An arginine on a strand of 50S ribosomal protein L17 lay in the middle of the site approached by this nanobody, offering both a long side chain to lean on and a backbone to pair with. Every structure and outcome described here reflects a computed view of the interface, not a laboratory measurement.

Target sequence: MRHRKNFYKLKRKRSHRKCLLSNLAYNLIKYKIIRTTLIKAKSLRQYLEPILTKSKINTINNIRLVLKYLKNKVIINYLFNKIGPIIKKRNGGYLRIIKTNNRIGDNSKMALIMFVDKIL

Starting nanobody: QVQLVESGGGVVQPGRSLRLSCAASGFDFITIGMGWYRQAPGKQRELVASINLISGSINYADSVKGRFTISRDNSKNTMYLQMNSLKPEDTAVYYCATRVFPRGEGRPEFHWGQGTQVTVSS

The two are predicted to dock like this:
Amino acid sequence: MRHRKNFYKLKRKRSHRKCLLSNLAYNLIKYKIIRTTLIKAKSLRQYLEPILTKSKINTINNIRLVLKYLKNKVIINYLFNKIGPIIKKRNGGYLRIIKTNNRIGDNSKMALIMFVDKIL
Amino acid sequence: QVQLVESGGGVVQPGRSLRLSCAASGFDFITIGMGWYRQAPGKQRELVASINLISGSINYADSVKGRFTISRDNSKNTMYLQMNSLKPEDTAVYYCATRVFPRGEGRPEFHWGQGTQVTVSS
Repeated sequence: MRHRKNFYKLKRKRSHRKCLLSNLAYNLIKYKIIRTTLIKAKSLRQYLEPILTKSKINTINNIRLVLKYLKNKVIINYLFNKIGPIIKKRNGGYLRIIKTNNRIGDNSKMALIMFVDKIL
Repeated sequence: QVQLVESGGGVVQPGRSLRLSCAASGFDFITIGMGWYRQAPGKQRELVASINLISGSINYADSVKGRFTISRDNSKNTMYLQMNSLKPEDTAVYYCATRVFPRGEGRPEFHWGQGTQVTVSS
């Protein structure tokens, strides 16, 4: 009935998680591929997929909405002008996650997250 | 840390062939791309050929299509550039390059070899 256990699965406070995801999104948009833990990659995909949908249509309203999440005008300009047109024909599923070998120190499950389209 | 060693450069006459080799070594990295770049005197470094190791796609510069072939020997961790029908315009320093991830979280790193000179002169 109550969904309170969803909140305790996350190791970080909501403000720290948003900052982490915003930084990961910045790096993914900039480098088109990044490596992180599998959990972070899945969270990043959930965070960024709606933003990528808005980036396909360059309007002031969409830019305002995206600004709340990315907070960097340079990367937002790049997103709308370079990435948006490339992904425009795709309806969701903009990002792919590939599992990699575990991190040796703590055996964390690791992954690559990247754009499906050949922006690389 | 990744180390790249190029070999196979030299001086040749137009119309001849050269084969460049790039041996990659190092610990604890994931290679996602490999390629050859070149830089002629007074020009910017340009892509010649590349392999995307995630998709398997191969890309060539228009100026070398049909003449150059990139290949990889996975068992020896070595990449090759077969350069046929060489022209004076192909004269440049040729660099092996990789895109890799170190073990931890992060962005991709770009690593270069020291380069090998190719001179095509009549």

Residues are numbered sequentially along each chain, not by an antibody scheme. That arginine, target R35, initially met binder I30 from CDR1 and binder F101 and G106 from CDR3. All swaps were made in the binder.

## Variant 1: positions 53, 103 and 106

The first variant combined L53→I, R103→E and G106→I. L53 in CDR2 had no lasting contact, binder R103 grazed target R35, and G106 shared a backbone hydrogen bond with that arginine. Owing to these swaps, the predicted complex weakened, and the starting design was retained.

I106 preserved the backbone bond, E103 brushed target I104, and I53 remained unengaged. Binder E105, however, lost its hydrogen bond to target T36 and its packing against T36 and K40, suggesting that its altered neighbours had disturbed the loop.

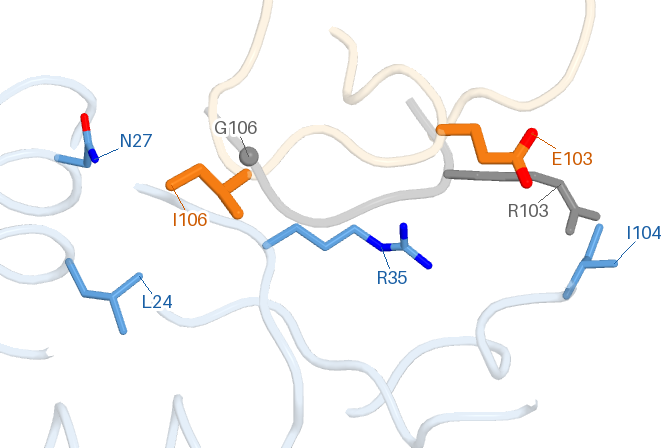
G106→I and R103→E near target R35 and I104, with old side chains gray, new ones orange and target residues blue. In every panel, a dashed line is a polar contact in that particular model; a bond that most other predictions lack is treated as absent in the text.

## Variant 2: positions 28 and 104

D28→G replaced a CDR1 residue without a steady partner, and G104→Y a glycine that skimmed target R35 and M110. The modelled interaction benefited, making this the best design so far.

Y104 lay against target R35, R103 and M110 and hydrogen-bonded to the backbone of target I104. G28 grazed R35, while binder E105 stopped packing against target K40. The tyrosine plausibly helped, since its ring can rest on arginine and methionine side chains, but the swaps were not tested separately.

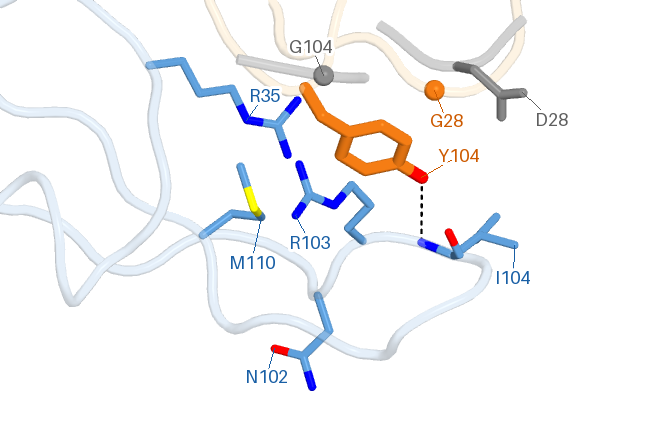
G104→Y and D28→G with target R35, R103, I104 and M110.

## Variant 3: positions 104 and 107

Y104→G removed that ring, and R107→P replaced an arginine resting on target Y31. The predicted interaction lost strength against the best design so far, and neither swap was kept.

P107 still met Y31, but G104 offered only a backbone hydrogen bond to target R35. The missing tyrosine contacts seemed the likelier cause, although proline may also have constrained the loop.

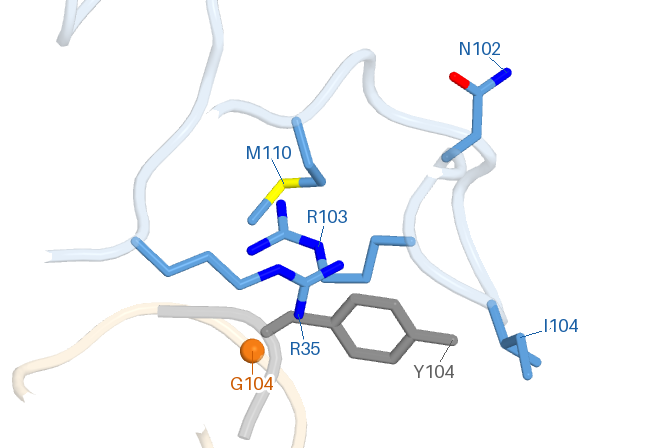
Y104→G with target R35, R103, I104 and M110.

## Variant 4: positions 101 and 107

F101→W enlarged a ring seated on target I33, I34, R35 and L112, while R107→K changed the residue against target Y31. With these swaps, the computed complex weakened greatly, and both were dropped.

No reliable binding arrangement emerged, so there were no new contacts to interpret. Tryptophan may have been too large for the phenylalanine's place, though the lysine could have contributed.

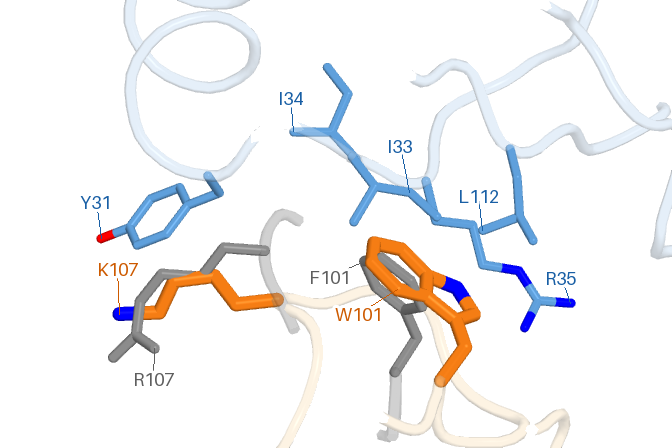
F101→W and R107→K with target Y31, I33, I34, R35 and L112.

## Variant 5: positions 105 and 106

E105→L replaced a glutamate that touched target T36 and formed salt bridges with target K40 and R103. G106→A added a methyl group where the backbone paired with target R35. The predicted interaction suffered badly, and the variant was discarded.

The nanobody could not be placed with confidence. Leucine cannot form salt bridges, and alanine allows fewer backbone shapes than glycine, so either might have unsettled the loop.

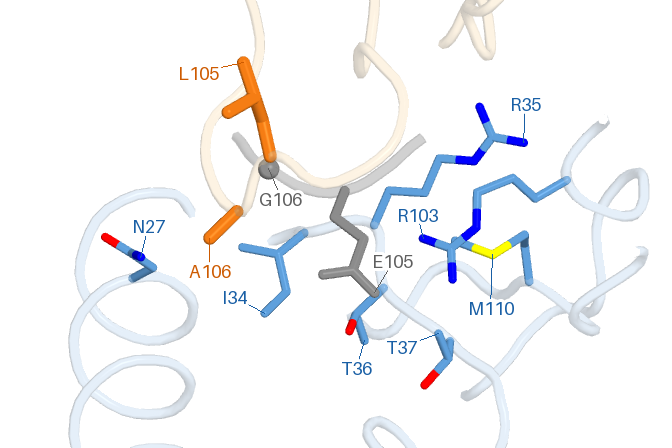
E105→L and G106→A laid onto the earlier design's pose, near target R35, T36 and R103.

## Variant 6: positions 103 and 106

R103→E and G106→I returned, now alongside Y104, altering the light touch and the backbone pairing at target R35. The modelled interaction fell far below that of the best design so far, which stayed unchanged.

E103 settled against target I104 and the backbone bond survived. Yet binder Y104 came away from target R35 and M110, and binder E105 from target T36. As in variant 1, this pair appeared to dislodge the residues between them.

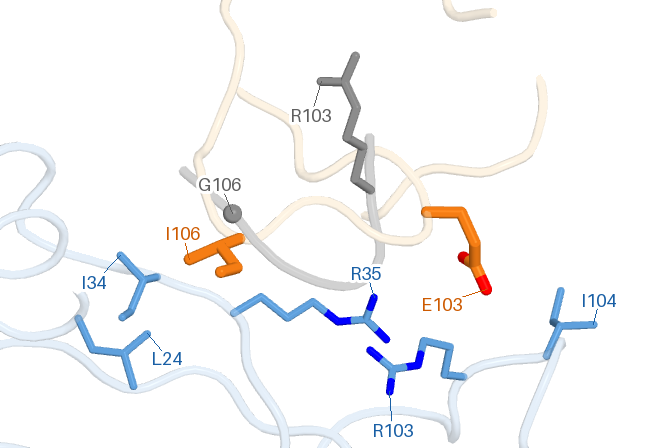
G106→I and R103→E with target I34, R35, R103 and I104.

## Variant 7: positions 104 and 106

Y104→E replaced the ring against target R35, R103 and M110, and G106→W the glycine paired with R35. Together they weakened the predicted complex sharply and were set aside.

W106 kept the backbone bond and reached target N27, Y31 and I34, while E104 made only glancing contacts. The nanobody shifted, separating its I30 from target R35 and T100 and its E105 from T36. The new packing apparently could not repay those losses.

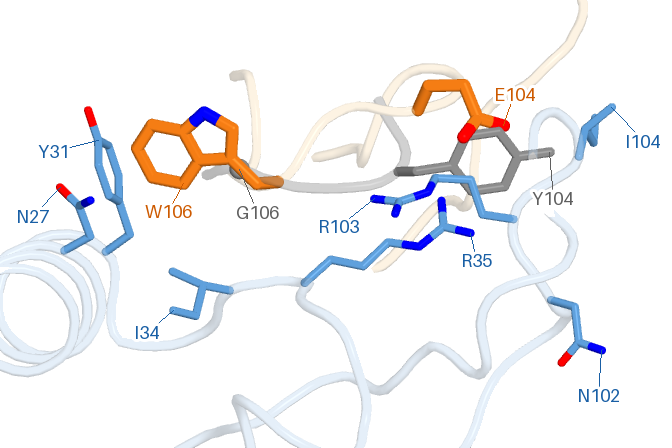
Y104→E and G106→W with target N27, Y31, I34, R35 and R103.

## Variant 8: positions 101 and 106

F101→V shortened the side chain on target I33, I34, R35 and L112, and G106→Y put a ring at the backbone pairing. The computed interaction suffered severely, so neither was carried forward.

The binding geometry was left uncertain. Valine may have covered too little of the hydrophobic patch, tyrosine may have crowded the loop, or both.

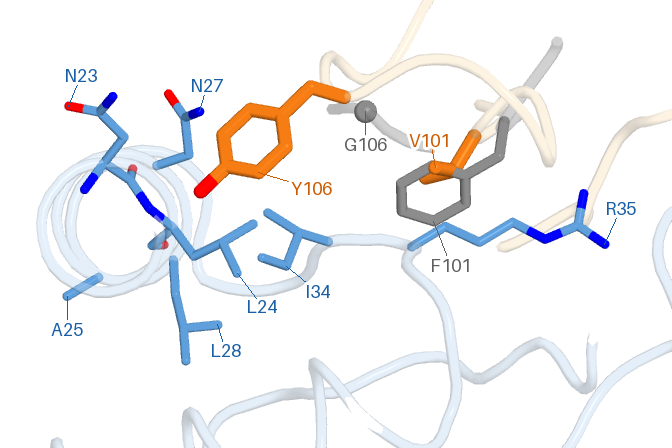
F101→V and G106→Y laid onto the earlier design's pose, near target L24, N27, I34 and R35.

## Variant 9: positions 101 and 108

F101→L changed the residue on the same patch, and P108→I replaced a proline lying against target Y31 and I33. The predicted interaction was much weaker than that of the best design so far, and the variant was dropped.

Again, no dependable pose was found. Both replacements were hydrophobic, which suggested that the ring's shape, the proline's rigidity or both mattered beyond simple greasiness.

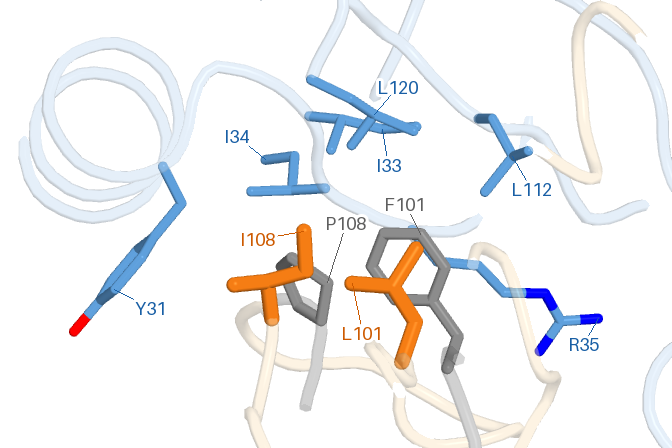
F101→L and P108→I with target Y31, I33, I34, R35 and L112.

## Variant 10: positions 52 and 104

N52→D altered a CDR2 residue that brushed target L120, while Y104→G again took the ring from target R35, R103 and M110. Owing to this pair, the modelled complex weakened, and the earlier design stood.

D52 found no steady partner, and G104 made just a backbone hydrogen bond to R35. The resemblance to variant 3 supported the inference that the tyrosine was useful.

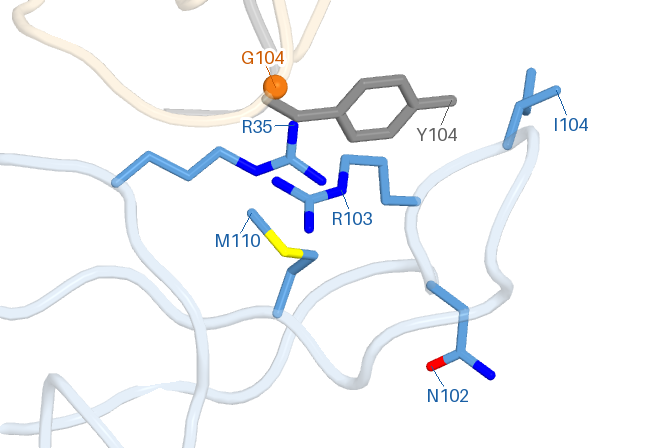
Y104→G beside target R35, R103, I104 and M110.

## Variant 11: positions 30 and 33

In CDR1, I30→L reshaped a side chain touching target R35 and T100, and G33→W replaced a glycine with no stable target contact. The predicted interaction benefited, and both swaps joined the best design so far.

L30 rested on target R35 and L112, and binder R107 gained a hydrogen bond to target Y31. Leucine's branching may have suited the hydrophobic surface better. W33 did not engage the target, but an indirect contribution remained possible.

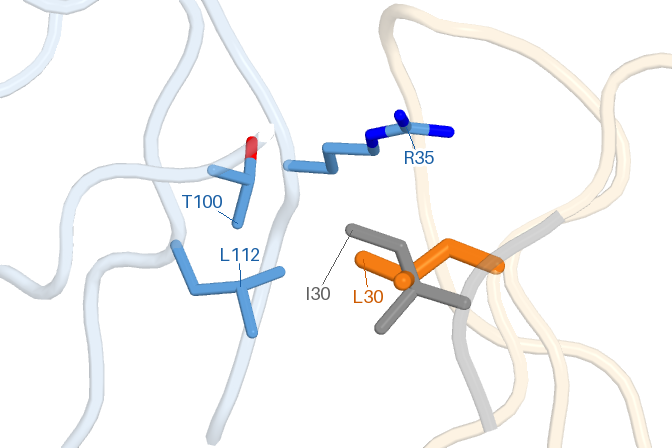
I30→L with target R35, T100 and L112.

## Variant 12: positions 54 and 106

I54→W enlarged a CDR2 residue lying on target L112 and M114, and G106→R replaced the glycine bonded to target R35. The computed interaction lost much of its strength against the best design so far, and both were rejected.

W54 met target I98, T100 and L112. R106 retained the backbone bond and reached target L24, but brought positive charge near target K40. Binder Y104 lost its packing on R35 and M110, and E105 its hydrogen bond to target T36. Repulsion and loop distortion were plausible causes, though W54 could have shared responsibility.

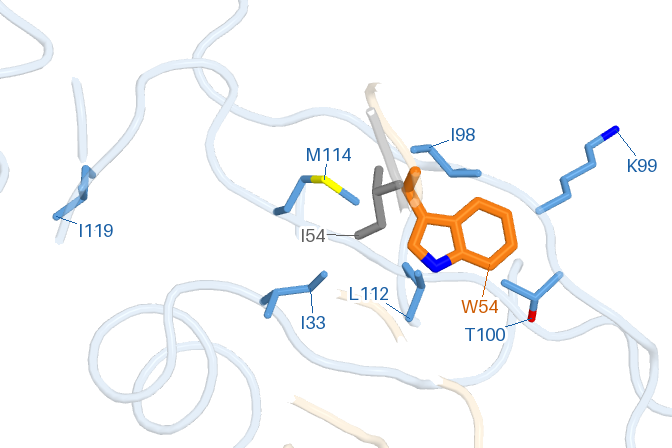
I54→W with target I98, T100, L112 and M114.

## Variant 13: positions 29, 52 and 53

F29→L, N52→D and L53→I came together. N52 by now leaned on target L120, while F29 and L53 had no persistent target contact. With these swaps, the predicted complex strengthened and became the best design so far.

L29 grazed target R35, and binder G28 gained a backbone hydrogen bond to it. Neither D52 nor I53 held the target. A small adjustment of CDR1 may have helped, but the contacts did not reveal which swap was responsible.

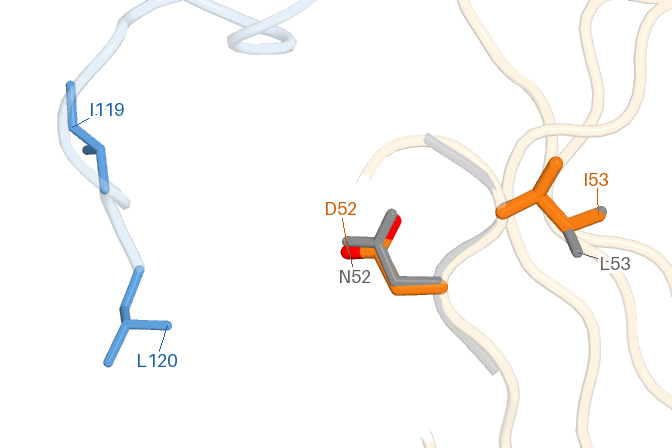
N52→D and L53→I with target I119 and L120.

## Variant 14: positions 101 and 104

F101→M replaced the ring on target I33, I34, R35 and L112, and Y104→Q the ring on target R35, R103 and M110. The modelled interaction suffered, so both aromatic residues stayed.

M101 reached the same partners as phenylalanine, and binder P102 gained a backbone hydrogen bond to R35, but Q104 touched only target R103. Flexible methionine seemed able to follow the patch, whereas glutamine replaced little of the tyrosine's reach.

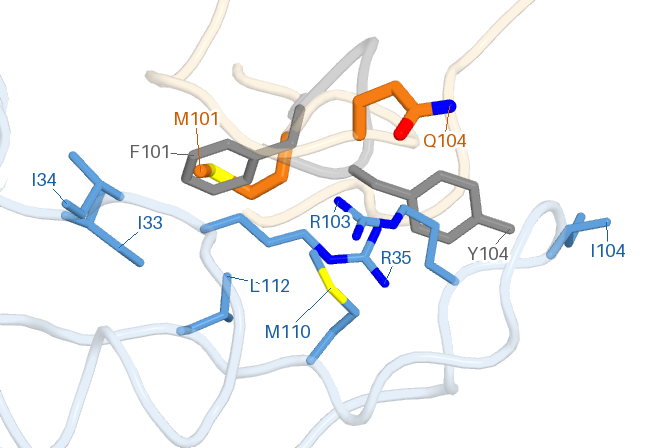
F101→M and Y104→Q with target I33, R35, R103, M110 and L112.

## Variant 15: positions 30, 104 and 106

L30→H changed a leucine now touching target R35, T100 and L112. Y104→T and G106→D changed the ring and the glycine that also met R35. The predicted interaction dropped far below that of the best design so far, and none was kept.

H30 retained T100 and L112 but left R35, T104 had no lasting contact, and D106 preserved the backbone bond. Binder G28 and R103 lost their backbone hydrogen bonds to R35, and E105 its salt bridge to target R103. This broad loosening around R35 probably explained the decline.

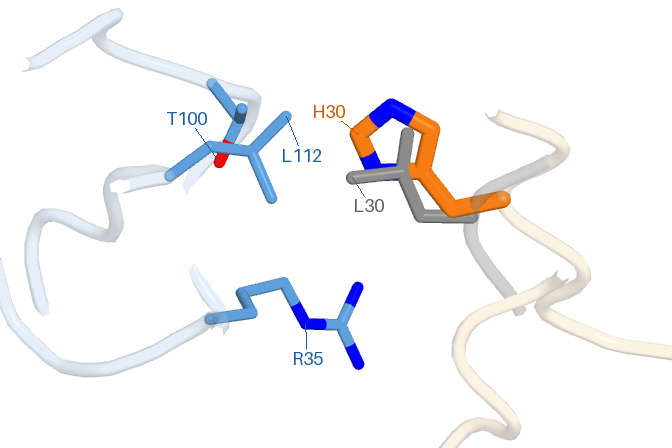
L30→H with target R35, T100 and L112.

## Variant 16: positions 29, 30 and 101

L29→Q, L30→E and F101→W altered a residue that skimmed target R35 and two that rested on R35, L112 and their neighbours. Owing to these swaps, the computed complex weakened greatly, and the variant was discarded.

No trustworthy pose remained. A charge beside hydrophobic L112 may have been costly, as may the larger ring also present in variant 4.

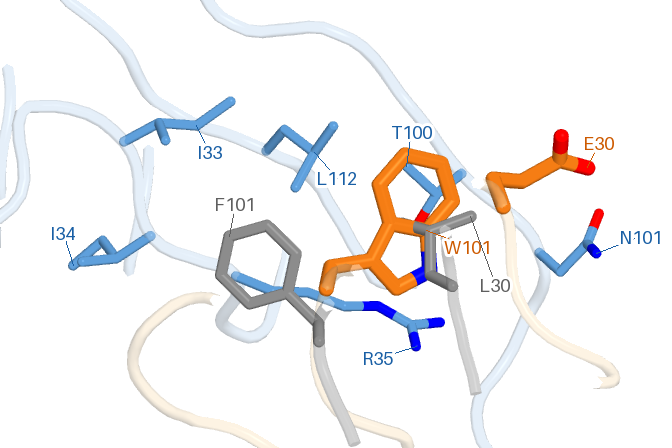
F101→W and L30→E with target I33, I34, R35, T100 and L112.

## What the predictions favored

The best design overall was variant 13, carrying D28→G, F29→L, I30→L, G33→W, N52→D, L53→I and G104→Y. Its interface was modelled with confidence, and its predicted binding was far better than at the start.

Final sequence: QVQLVESGGGVVQPGRSLRLSCAASGFGLLTIWMGWYRQAPGKQRELVASIDIISGSINYADSVKGRFTISRDNSKNTMYLQMNSLKPEDTAVYYCATRVFPRYEGRPEFHWGQGTQVTVSS

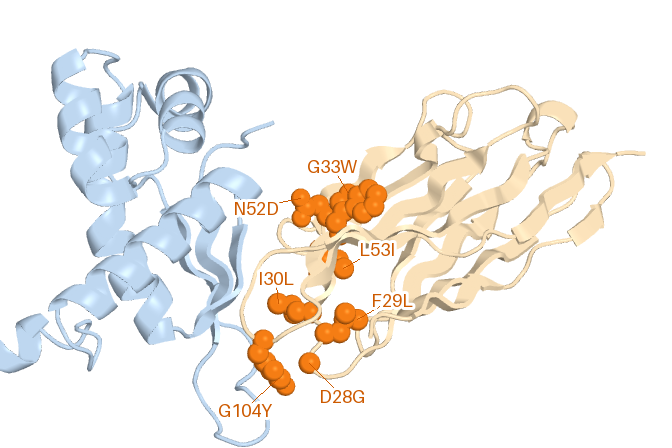
The final complex, with the target pale blue, the binder pale orange and side chains that differ from the start as orange spheres.

The predictions favored a binder that surrounded target R35, chiefly with CDR3. They preferred phenylalanine at 101 for the patch of target I33, I34 and L112, tyrosine at 104 against target R35, R103 and M110, and glutamate at 105 to meet target T36, K40 and R103. Glycine at 106 paired with the R35 backbone, while binder R99, R107 and P108 held target Y31. From the other loops, G28 bonded to R35, and aliphatic L30, I32 and I54 covered target L112, I33 and M114, respectively.

Because swaps always came in groups, these preferences remained inferences. Still, every variant that replaced F101, Y104 or G106 fared worse, as did those that put a polar residue at 30 or removed the charge at 105. Above all, the predictions argued against a side chain at 106: even where the backbone bond survived, neighbouring residues lost contacts with the target.